Side-chain preferences of a minibinder against a muconolactone isomerase domain

The starting design is a helical minibinder of 65 residues, modelled with its second helix lying against a muconolactone isomerase domain-containing protein from a Bacteroidota bacterium. All structures and binding effects described here are computed and remain to be confirmed by experiment.

The target sequence, possibly one domain of the protein: MCRPFFTNLAYMVYFQVYSKLPELTEDMISRIPEHRQKVDRLLALGRIVSYSVSFERDALWMTVYAANEMAVMDILADLPLNELLNPKITPLMFHLSPDMVTTPSWN

The starting binder sequence: MSAVERLLKILKGKDPRKIKFRLQYSEVFRRMGKSDEEIVRKLVKQGLPEEDARRVIEEAKREEQ

Modelled complex:
Amino acid sequence: MCRPFFTNLAYMVYFQVYSKLPELTEDMISRIPEHRQKVDRLLALGRIVSYSVSFERDALWMTVYAANEMAVMDILADLPLNELLNPKITPLMFHLSPDMVTTPSWN
Amino acid sequence: MSAVERLLKILKGKDPRKIKFRLQYSEVFRRMGKSDEEIVRKLVKQGLPEEDARRVIEEAKREEQ
Repeated sequence: MCRPFFTNLAYMVYFQVYSKLPELTEDMISRIPEHRQKVDRLLALGRIVSYSVSFERDALWMTVYAANEMAVMDILADLPLNELLNPKITPLMFHLSPDMVTTPSWN
Repeated sequence: MSAVERLLKILKGKDPRKIKFRLQYSEVFRRMGKSDEEIVRKLVKQGLPEEDARRVIEEAKREEQ
């Protein structure tokens, strides 16, 4: 089923982003709160759809909603800890999750 | 010597992981057909001085893929 983008003419795609994560330095640890605030904002805006880190904190998966790979890289570049990322970006034919229910209650 | 190592010598005080990310950023935009000037503008917006942004772009070209 095709869902039209409301007033947008742009075609939007889900991208899976995978990155191996290095060990954190003290400087990186001190910036985690800012990083988390940015991620939370992007989740609220629907730009990032999911954000997952492995239990050992050595792998990161994101699902990003964007027009193309350049837009994905722009989202990643805005993250305070983007230096942690060596991203592998894979466009997805579709993405389904329980939180795909539309709720018209916010901007 | 890698592009990251060459840039580390030129771009004093830069984190090698930040350099690696910006090389990848430049590579993606170039692959998608963006001009050097547009990529420079994007890197400058990310906080690089213009001369450093141009060095990143030139090193990304040298990596040749």

Binder F21, Y25, V28, F29 and M32 cover a largely nonpolar patch formed by target M70, M73, L76 and A77. Binder R31 and K42 form salt bridges with target E69 and D74, respectively, while the beginning of helix 2 lies near target E83 and N86. Each mutant is built on, and compared with, the incumbent, meaning the best design so far. Edits are always in the binder.

The first mutant combines K18H and F21I. K18 rests on target E83, and F21 on target M73, L76, A77 and N82. The pair is expected to hurt badly. H18 only grazes the target, I21 touches just target M73 and P87, and binder K42 loses its salt bridge. Isoleucine probably cannot span the surface that the phenyl ring covers.

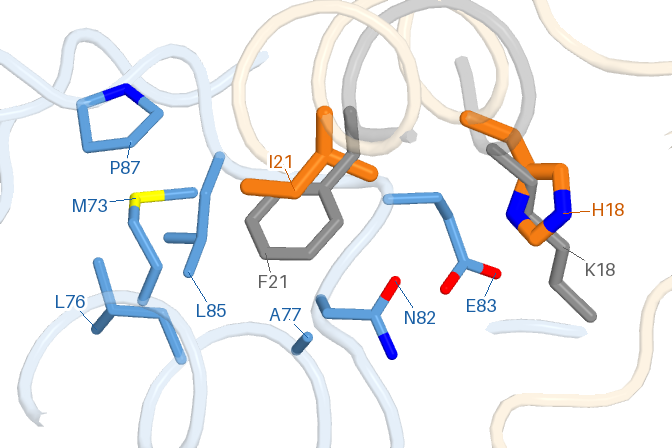
F21I and K18H, with old side chains gray, new ones orange and target residues, including M73, L76, A77 and E83, blue. Each close-up shows one of several predicted models, with close polar atoms joined by dashes; only those that persist from model to model count as bonds in the text.

K20E and F29L alter side chains that lean on target N86 and M70, respectively. Together they are expected to hurt. L29 still reaches M70, but E20 has no stable partner. A negative charge may be unwelcome so near target E83.

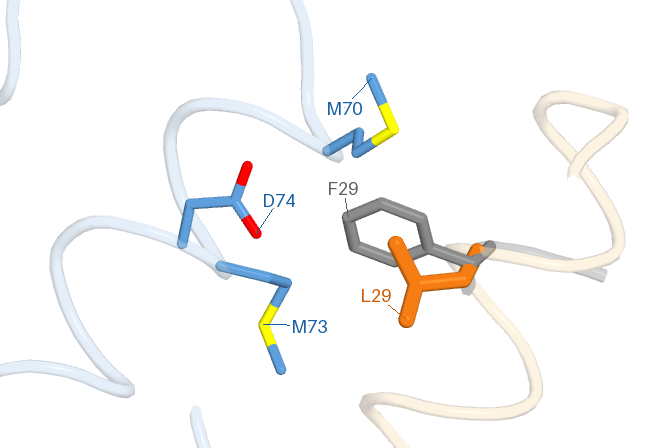
F29L beside target M70, M73 and D74.

V28E replaces a valine set among target E69, M70 and M73, and E50P changes a helix 4 residue outside the interface. A large penalty is expected, and the binder can no longer be placed reliably. A carboxylate beside target E69 and a proline within a helix are both plausible causes.

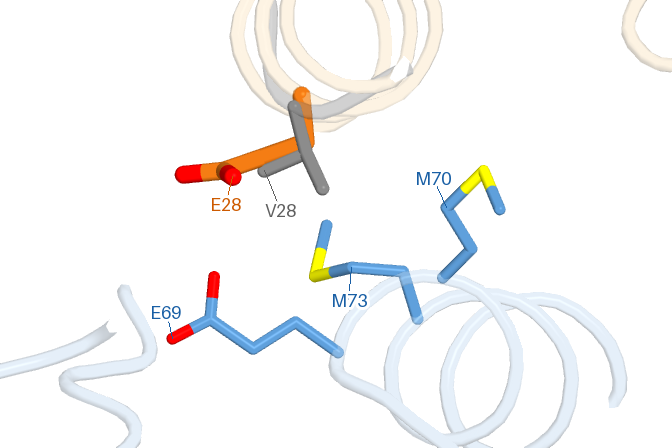
V28E with target E69, M70 and M73.

The next mutant carries K18L, at the contact with target E83, and R31P, at the salt bridge to target E69. It is expected to hurt severely, leaving the binding arrangement uncertain. Proline cannot form that bridge and lacks the backbone NH that a helix uses, so it may also distort helix 2.

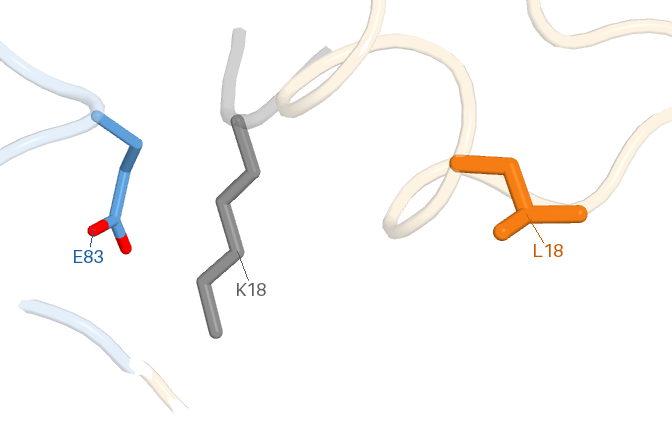
K18L near target E83, with the mutant overlaid on the incumbent's pose.

K20R and M32Y change a lysine that touches target N86 and a methionine that touches target M70. The combination is expected to help and becomes the incumbent. R20 stays against N86, while Y32 spreads over target N68, E69 and M70 and hydrogen bonds to the E69 backbone. A broad ring with a polar tip seems suited to this edge of the patch, although R20 may share the credit.

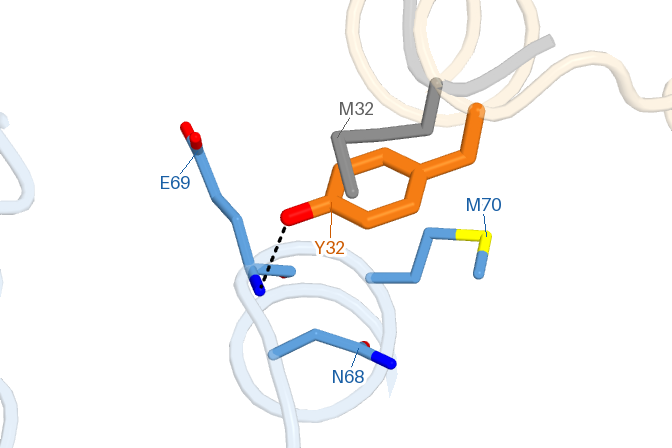
M32Y alongside target N68, E69 and M70.

F21L exchanges the ring now lying on target M73, L76, A77 and P87, and R31M exchanges the partner of target E69. These edits are expected to hurt greatly, and no dependable complex emerges. As with isoleucine, an aliphatic group may be a poor substitute for F21, but the loss of charge at binder position 31 could also matter.

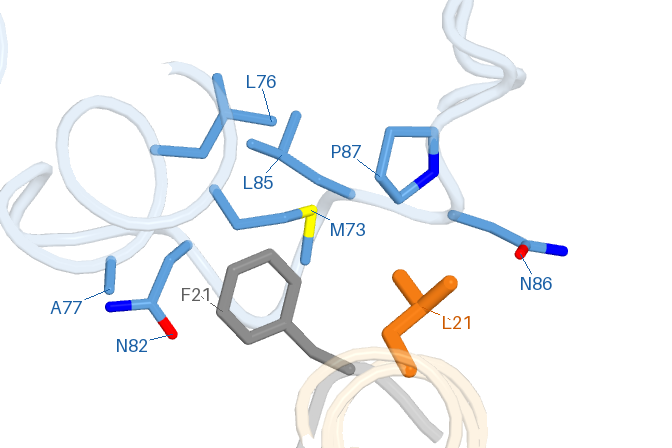
F21L superposed on the incumbent's pose, near target M73, L76, A77 and P87.

Y25F, V28Y and Y32L come together. Y25 touches target M73 and A77 and hydrogen bonds to target D74, V28 meets target E69, M70 and M73, and Y32 bonds to the E69 backbone. The expected harm is large, with the binder's position unresolved. Two hydrogen-bonding hydroxyls disappear while the residue between them changes shape, and any of these changes could be responsible.

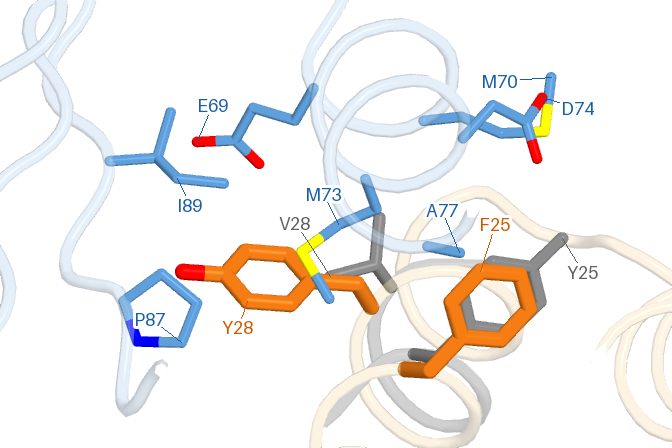
V28Y and Y25F among target residues including E69, M70, M73 and D74.

Another mutant joins R17N, V28W and F29M. R17 lies on target P22 and E83, V28 on target E69, M70 and M73, and F29 on target M70 and D74. This set is expected to help, and all three edits are carried forward. W28 keeps the valine's partners, N17 retains only E83, and M29 only M70. Binder R20 gains hydrogen bonds to the backbone of target E83 and L85, while binder R22 and Q24 lose theirs to target N82 and P87. The indole may cover the target methionines more fully, though its contribution is not isolated.

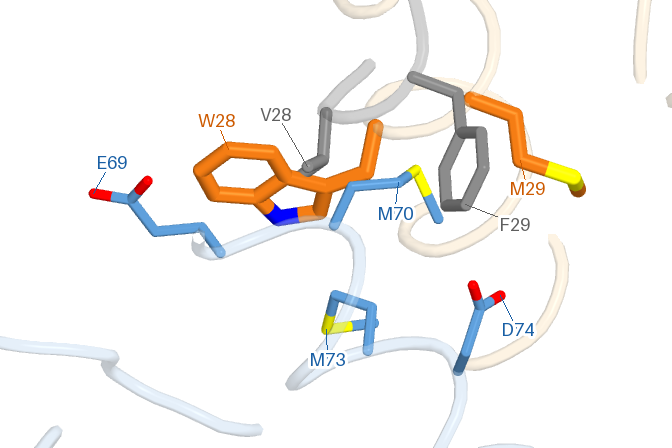
V28W and F29M against target E69, M70, M73 and D74.

I10V and L11M in helix 1, together with R22L in helix 2, affect residues with no lasting target contact. They are expected neither to help nor to hurt, so the incumbent stays. The new side chains also remain off the target, which probably explains the indifference despite some shifted contacts elsewhere.

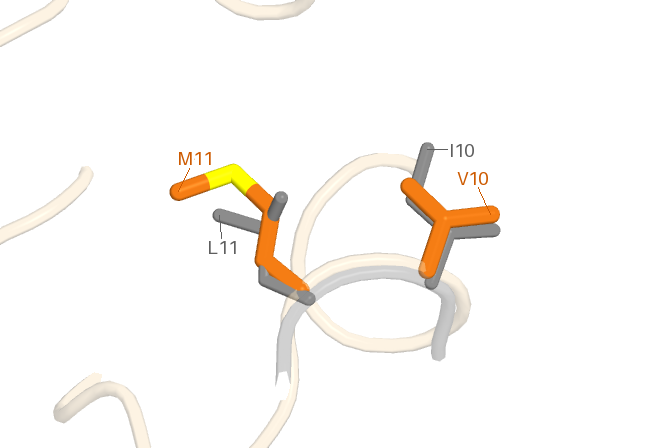
I10V and L11M, with no target residue near enough to draw.

K14T changes a loop residue outside the interface, and W28Y changes the indole on target E69, M70 and M73. The mutant is expected to hurt substantially. Y28 keeps E69 and M73 but trades M70 for target I89. If this position is responsible, aromatic character alone is insufficient, and the size or shape of tryptophan matters.

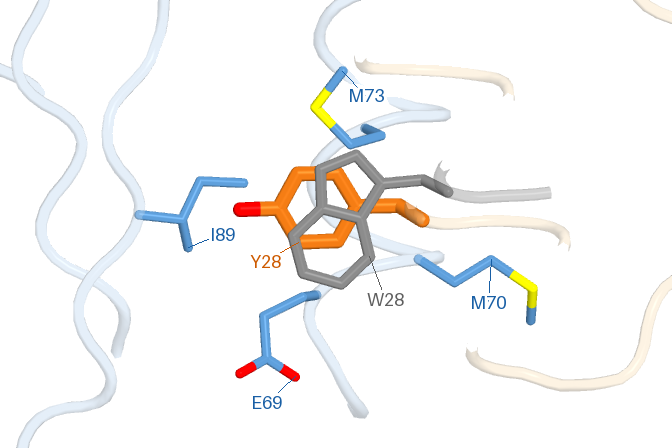
W28Y with target E69, M70, M73 and I89.

K18R alters a lysine that touches target E83 and sits near the like-charged target R31, while W28R replaces the same indole. Predicted binding suffers heavily, and the model finds no convincing placement. Like glutamate earlier, arginine at binder position 28 would put a charge against the target methionines, which is probably costly even with target E69 nearby.

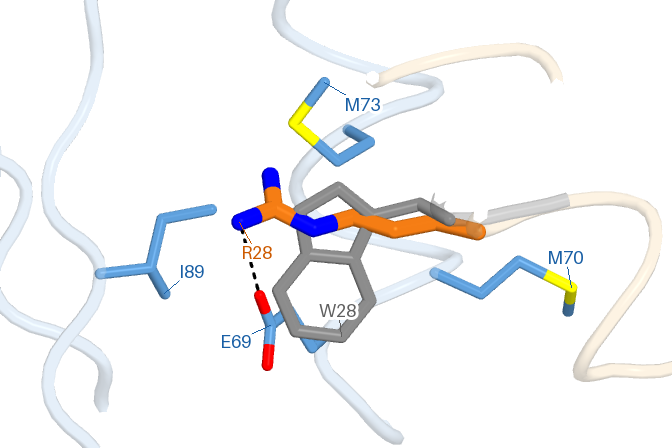
W28R beside target E69, M70, M73 and I89.

S26T in helix 2 and D52N in helix 4 involve residues that do not consistently touch the target. They are expected to help, and the mutant becomes the incumbent. Neither new side chain engages the target, so their contacts do not explain the gain.

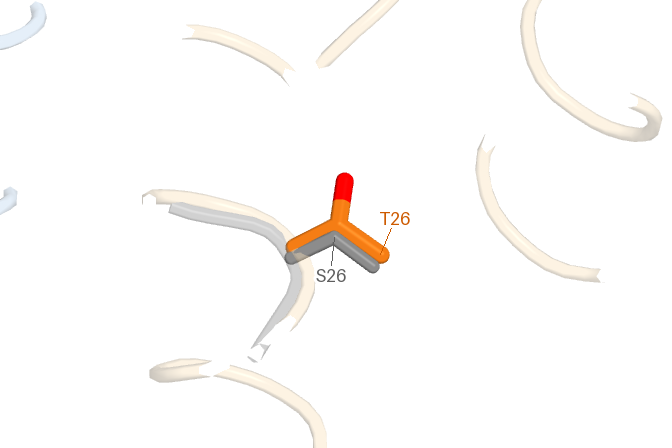
S26T, with no target residue within drawing range.

T26S restores serine at that noncontacting site, and W28M replaces the ring on target E69, M70 and M73. The two are expected to hurt markedly. The new methionine reaches the same partners, but hydrogen bonds from binder R20 to target E83 and from binder Y32 to target E69 vanish, even as binder R31 regains a salt bridge that the incumbent lacks. A flexible chain may support its neighbours less well than a rigid indole, although the reversion could contribute.

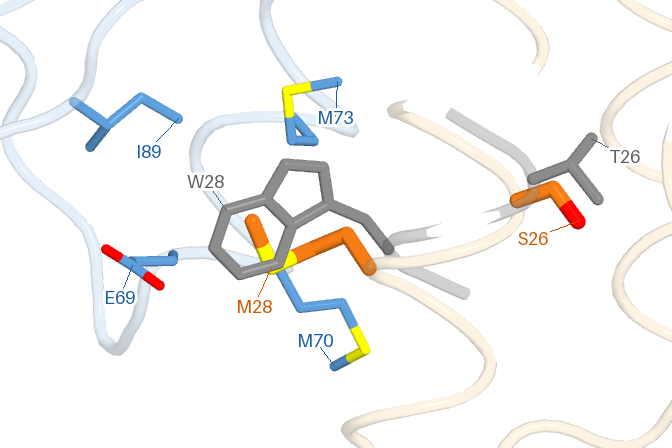
W28M and T26S, shown with target E69, M70, M73 and I89.

R20Q and Y32R act at opposite ends of helix 2. R20 bonds to the backbone of target E83 and L85, and Y32 rests on target N68 and M70 while bonding to E69. The expected damage is severe, and no trustworthy pose remains. Weakening both ends at once is a likely explanation.

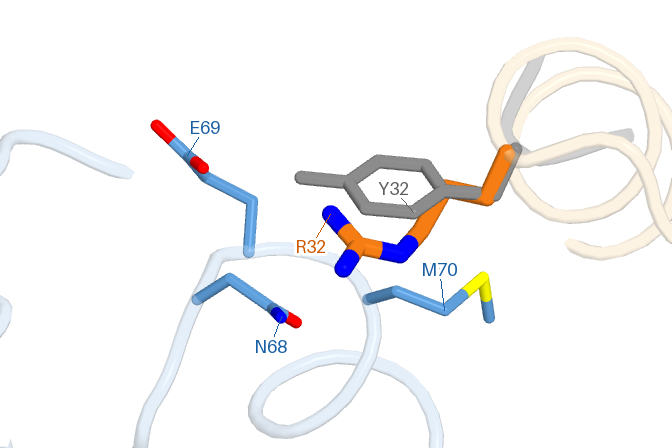
Y32R laid onto the incumbent's pose, beside target N68, E69 and M70.

R20Q, at the arginine holding the target backbone, is next paired with D15Y, which replaces an acid close to target E83. This too is expected to hurt considerably. Y15 merely brushes target M28, and Q20 touches target N86 without making the backbone hydrogen bonds. Glutamine probably lacks the reach and multiple donors of arginine, and any relief of charge repulsion fails to compensate.

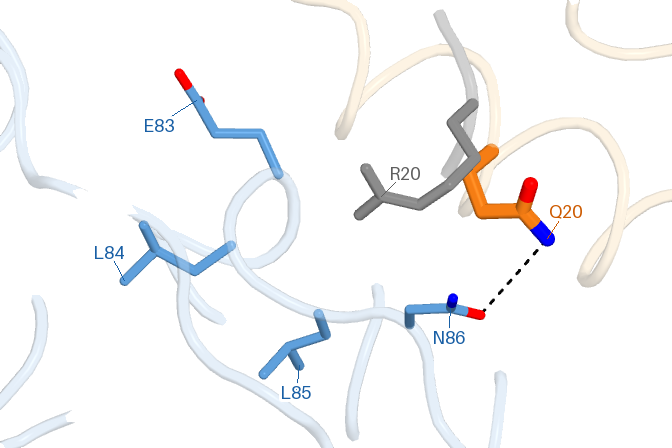
R20Q next to target E83, L84, L85 and N86.

K34V changes a loop lysine resting on target M70, and K42E reverses the charge paired with target D74. A steep loss in binding is expected. Neither new residue holds on to the target, and binder R20 loses its backbone hydrogen bonds. Repulsion between binder E42 and target D74 is a reasonable suspect.

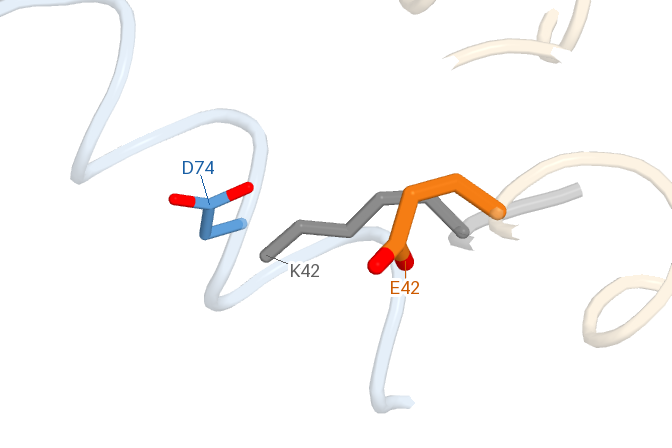
K42E and target D74.

Y25W and Y32H replace the tyrosines that hydrogen bond to target D74 and E69, respectively. They are expected to hurt a great deal. W25 preserves the bond to D74 but leaves target M70, whereas H32 touches only M70. Tyrosine appears to combine packing and hydrogen bonding in a geometry that these rings do not reproduce.

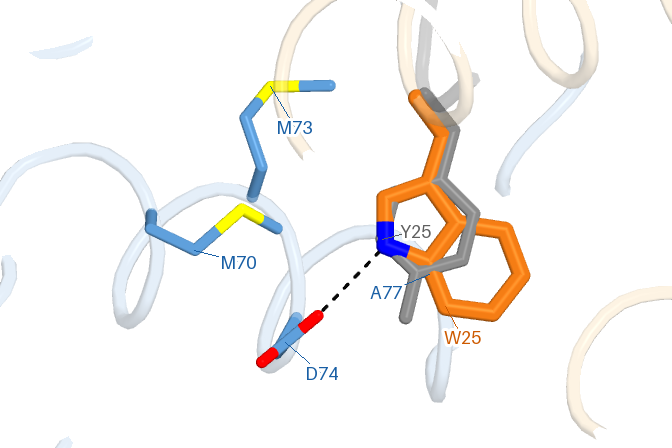
Y25W with target M70, M73, D74 and A77.

K34N alters the lysine on target M70, and Q46F alters a helix 3 glutamine that now hydrogen bonds to target N82 and the backbone of target A77. The mutant is expected to hurt. N34 loses touch with the target, and F46 simply rests on A77. Nonpolar contact probably does not repay the lost hydrogen bonds, though the shorter residue 34 may also cost something.

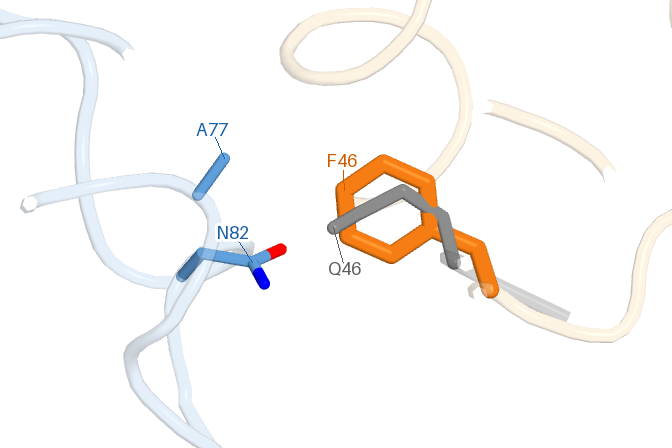
Q46F beside target A77 and N82.

L11M and I39S, both outside the interface, accompany R20N, at the arginine that engages target E83, L85 and N86. Binding is expected to suffer. N20 only skims L85 and N86, while binder W28 adds a contact with target I89. Asparagine seems too short to reach the target backbone, and serine at binder position 39 might also loosen the fold.

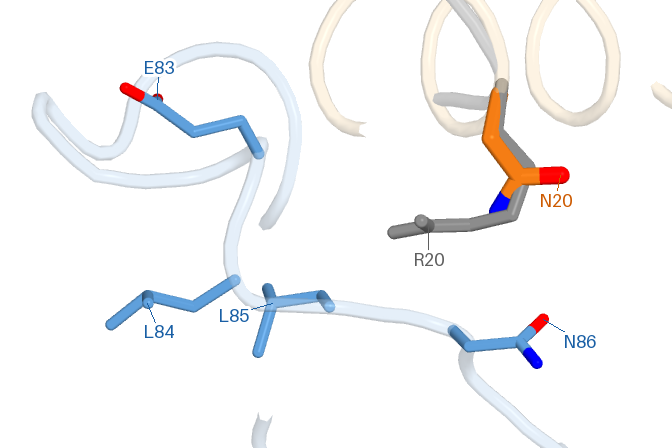
R20N near target E83, L84, L85 and N86.

The best design overall carries R17N, K20R, S26T, V28W, F29M, M32Y and D52N. Together these edits are expected to help greatly relative to the start, and the interface is predicted with confidence.

Its sequence: MSAVERLLKILKGKDPNKIRFRLQYTEWMRRYGKSDEEIVRKLVKQGLPEENARRVIEEAKREEQ

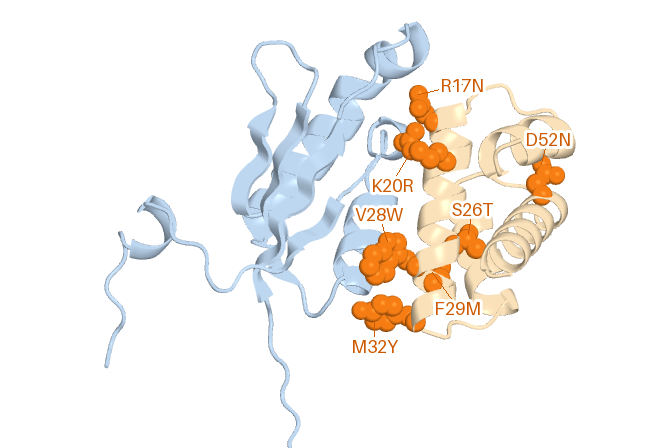
The final complex, with the target pale blue, the binder pale orange and side chains that differ from the start as orange spheres.

Because every mutant contains several edits, preferences at single positions remain inferences. The predictions favor a helix that presents aromatic side chains to the target's methionine-rich patch: binder F21 over target M73, L76 and A77, and binder W28 over target E69, M70 and M73. Tyrosines at binder positions 25 and 32 add packing together with hydrogen bonds to target D74 and E69. Around this core, the favored residues are polar: arginine at binder position 20 for the backbone of target E83 and L85, lysine at 42 for target D74, and glutamine at 46 for target A77 and N82. Binder M29 and K34 complete the cover of target M70. The predictions disfavor aliphatic replacements for binder F21, charged residues, tyrosine or methionine in place of W28, shorter amides or an acid at position 20, an acid facing target D74, and proline within the binder's helices.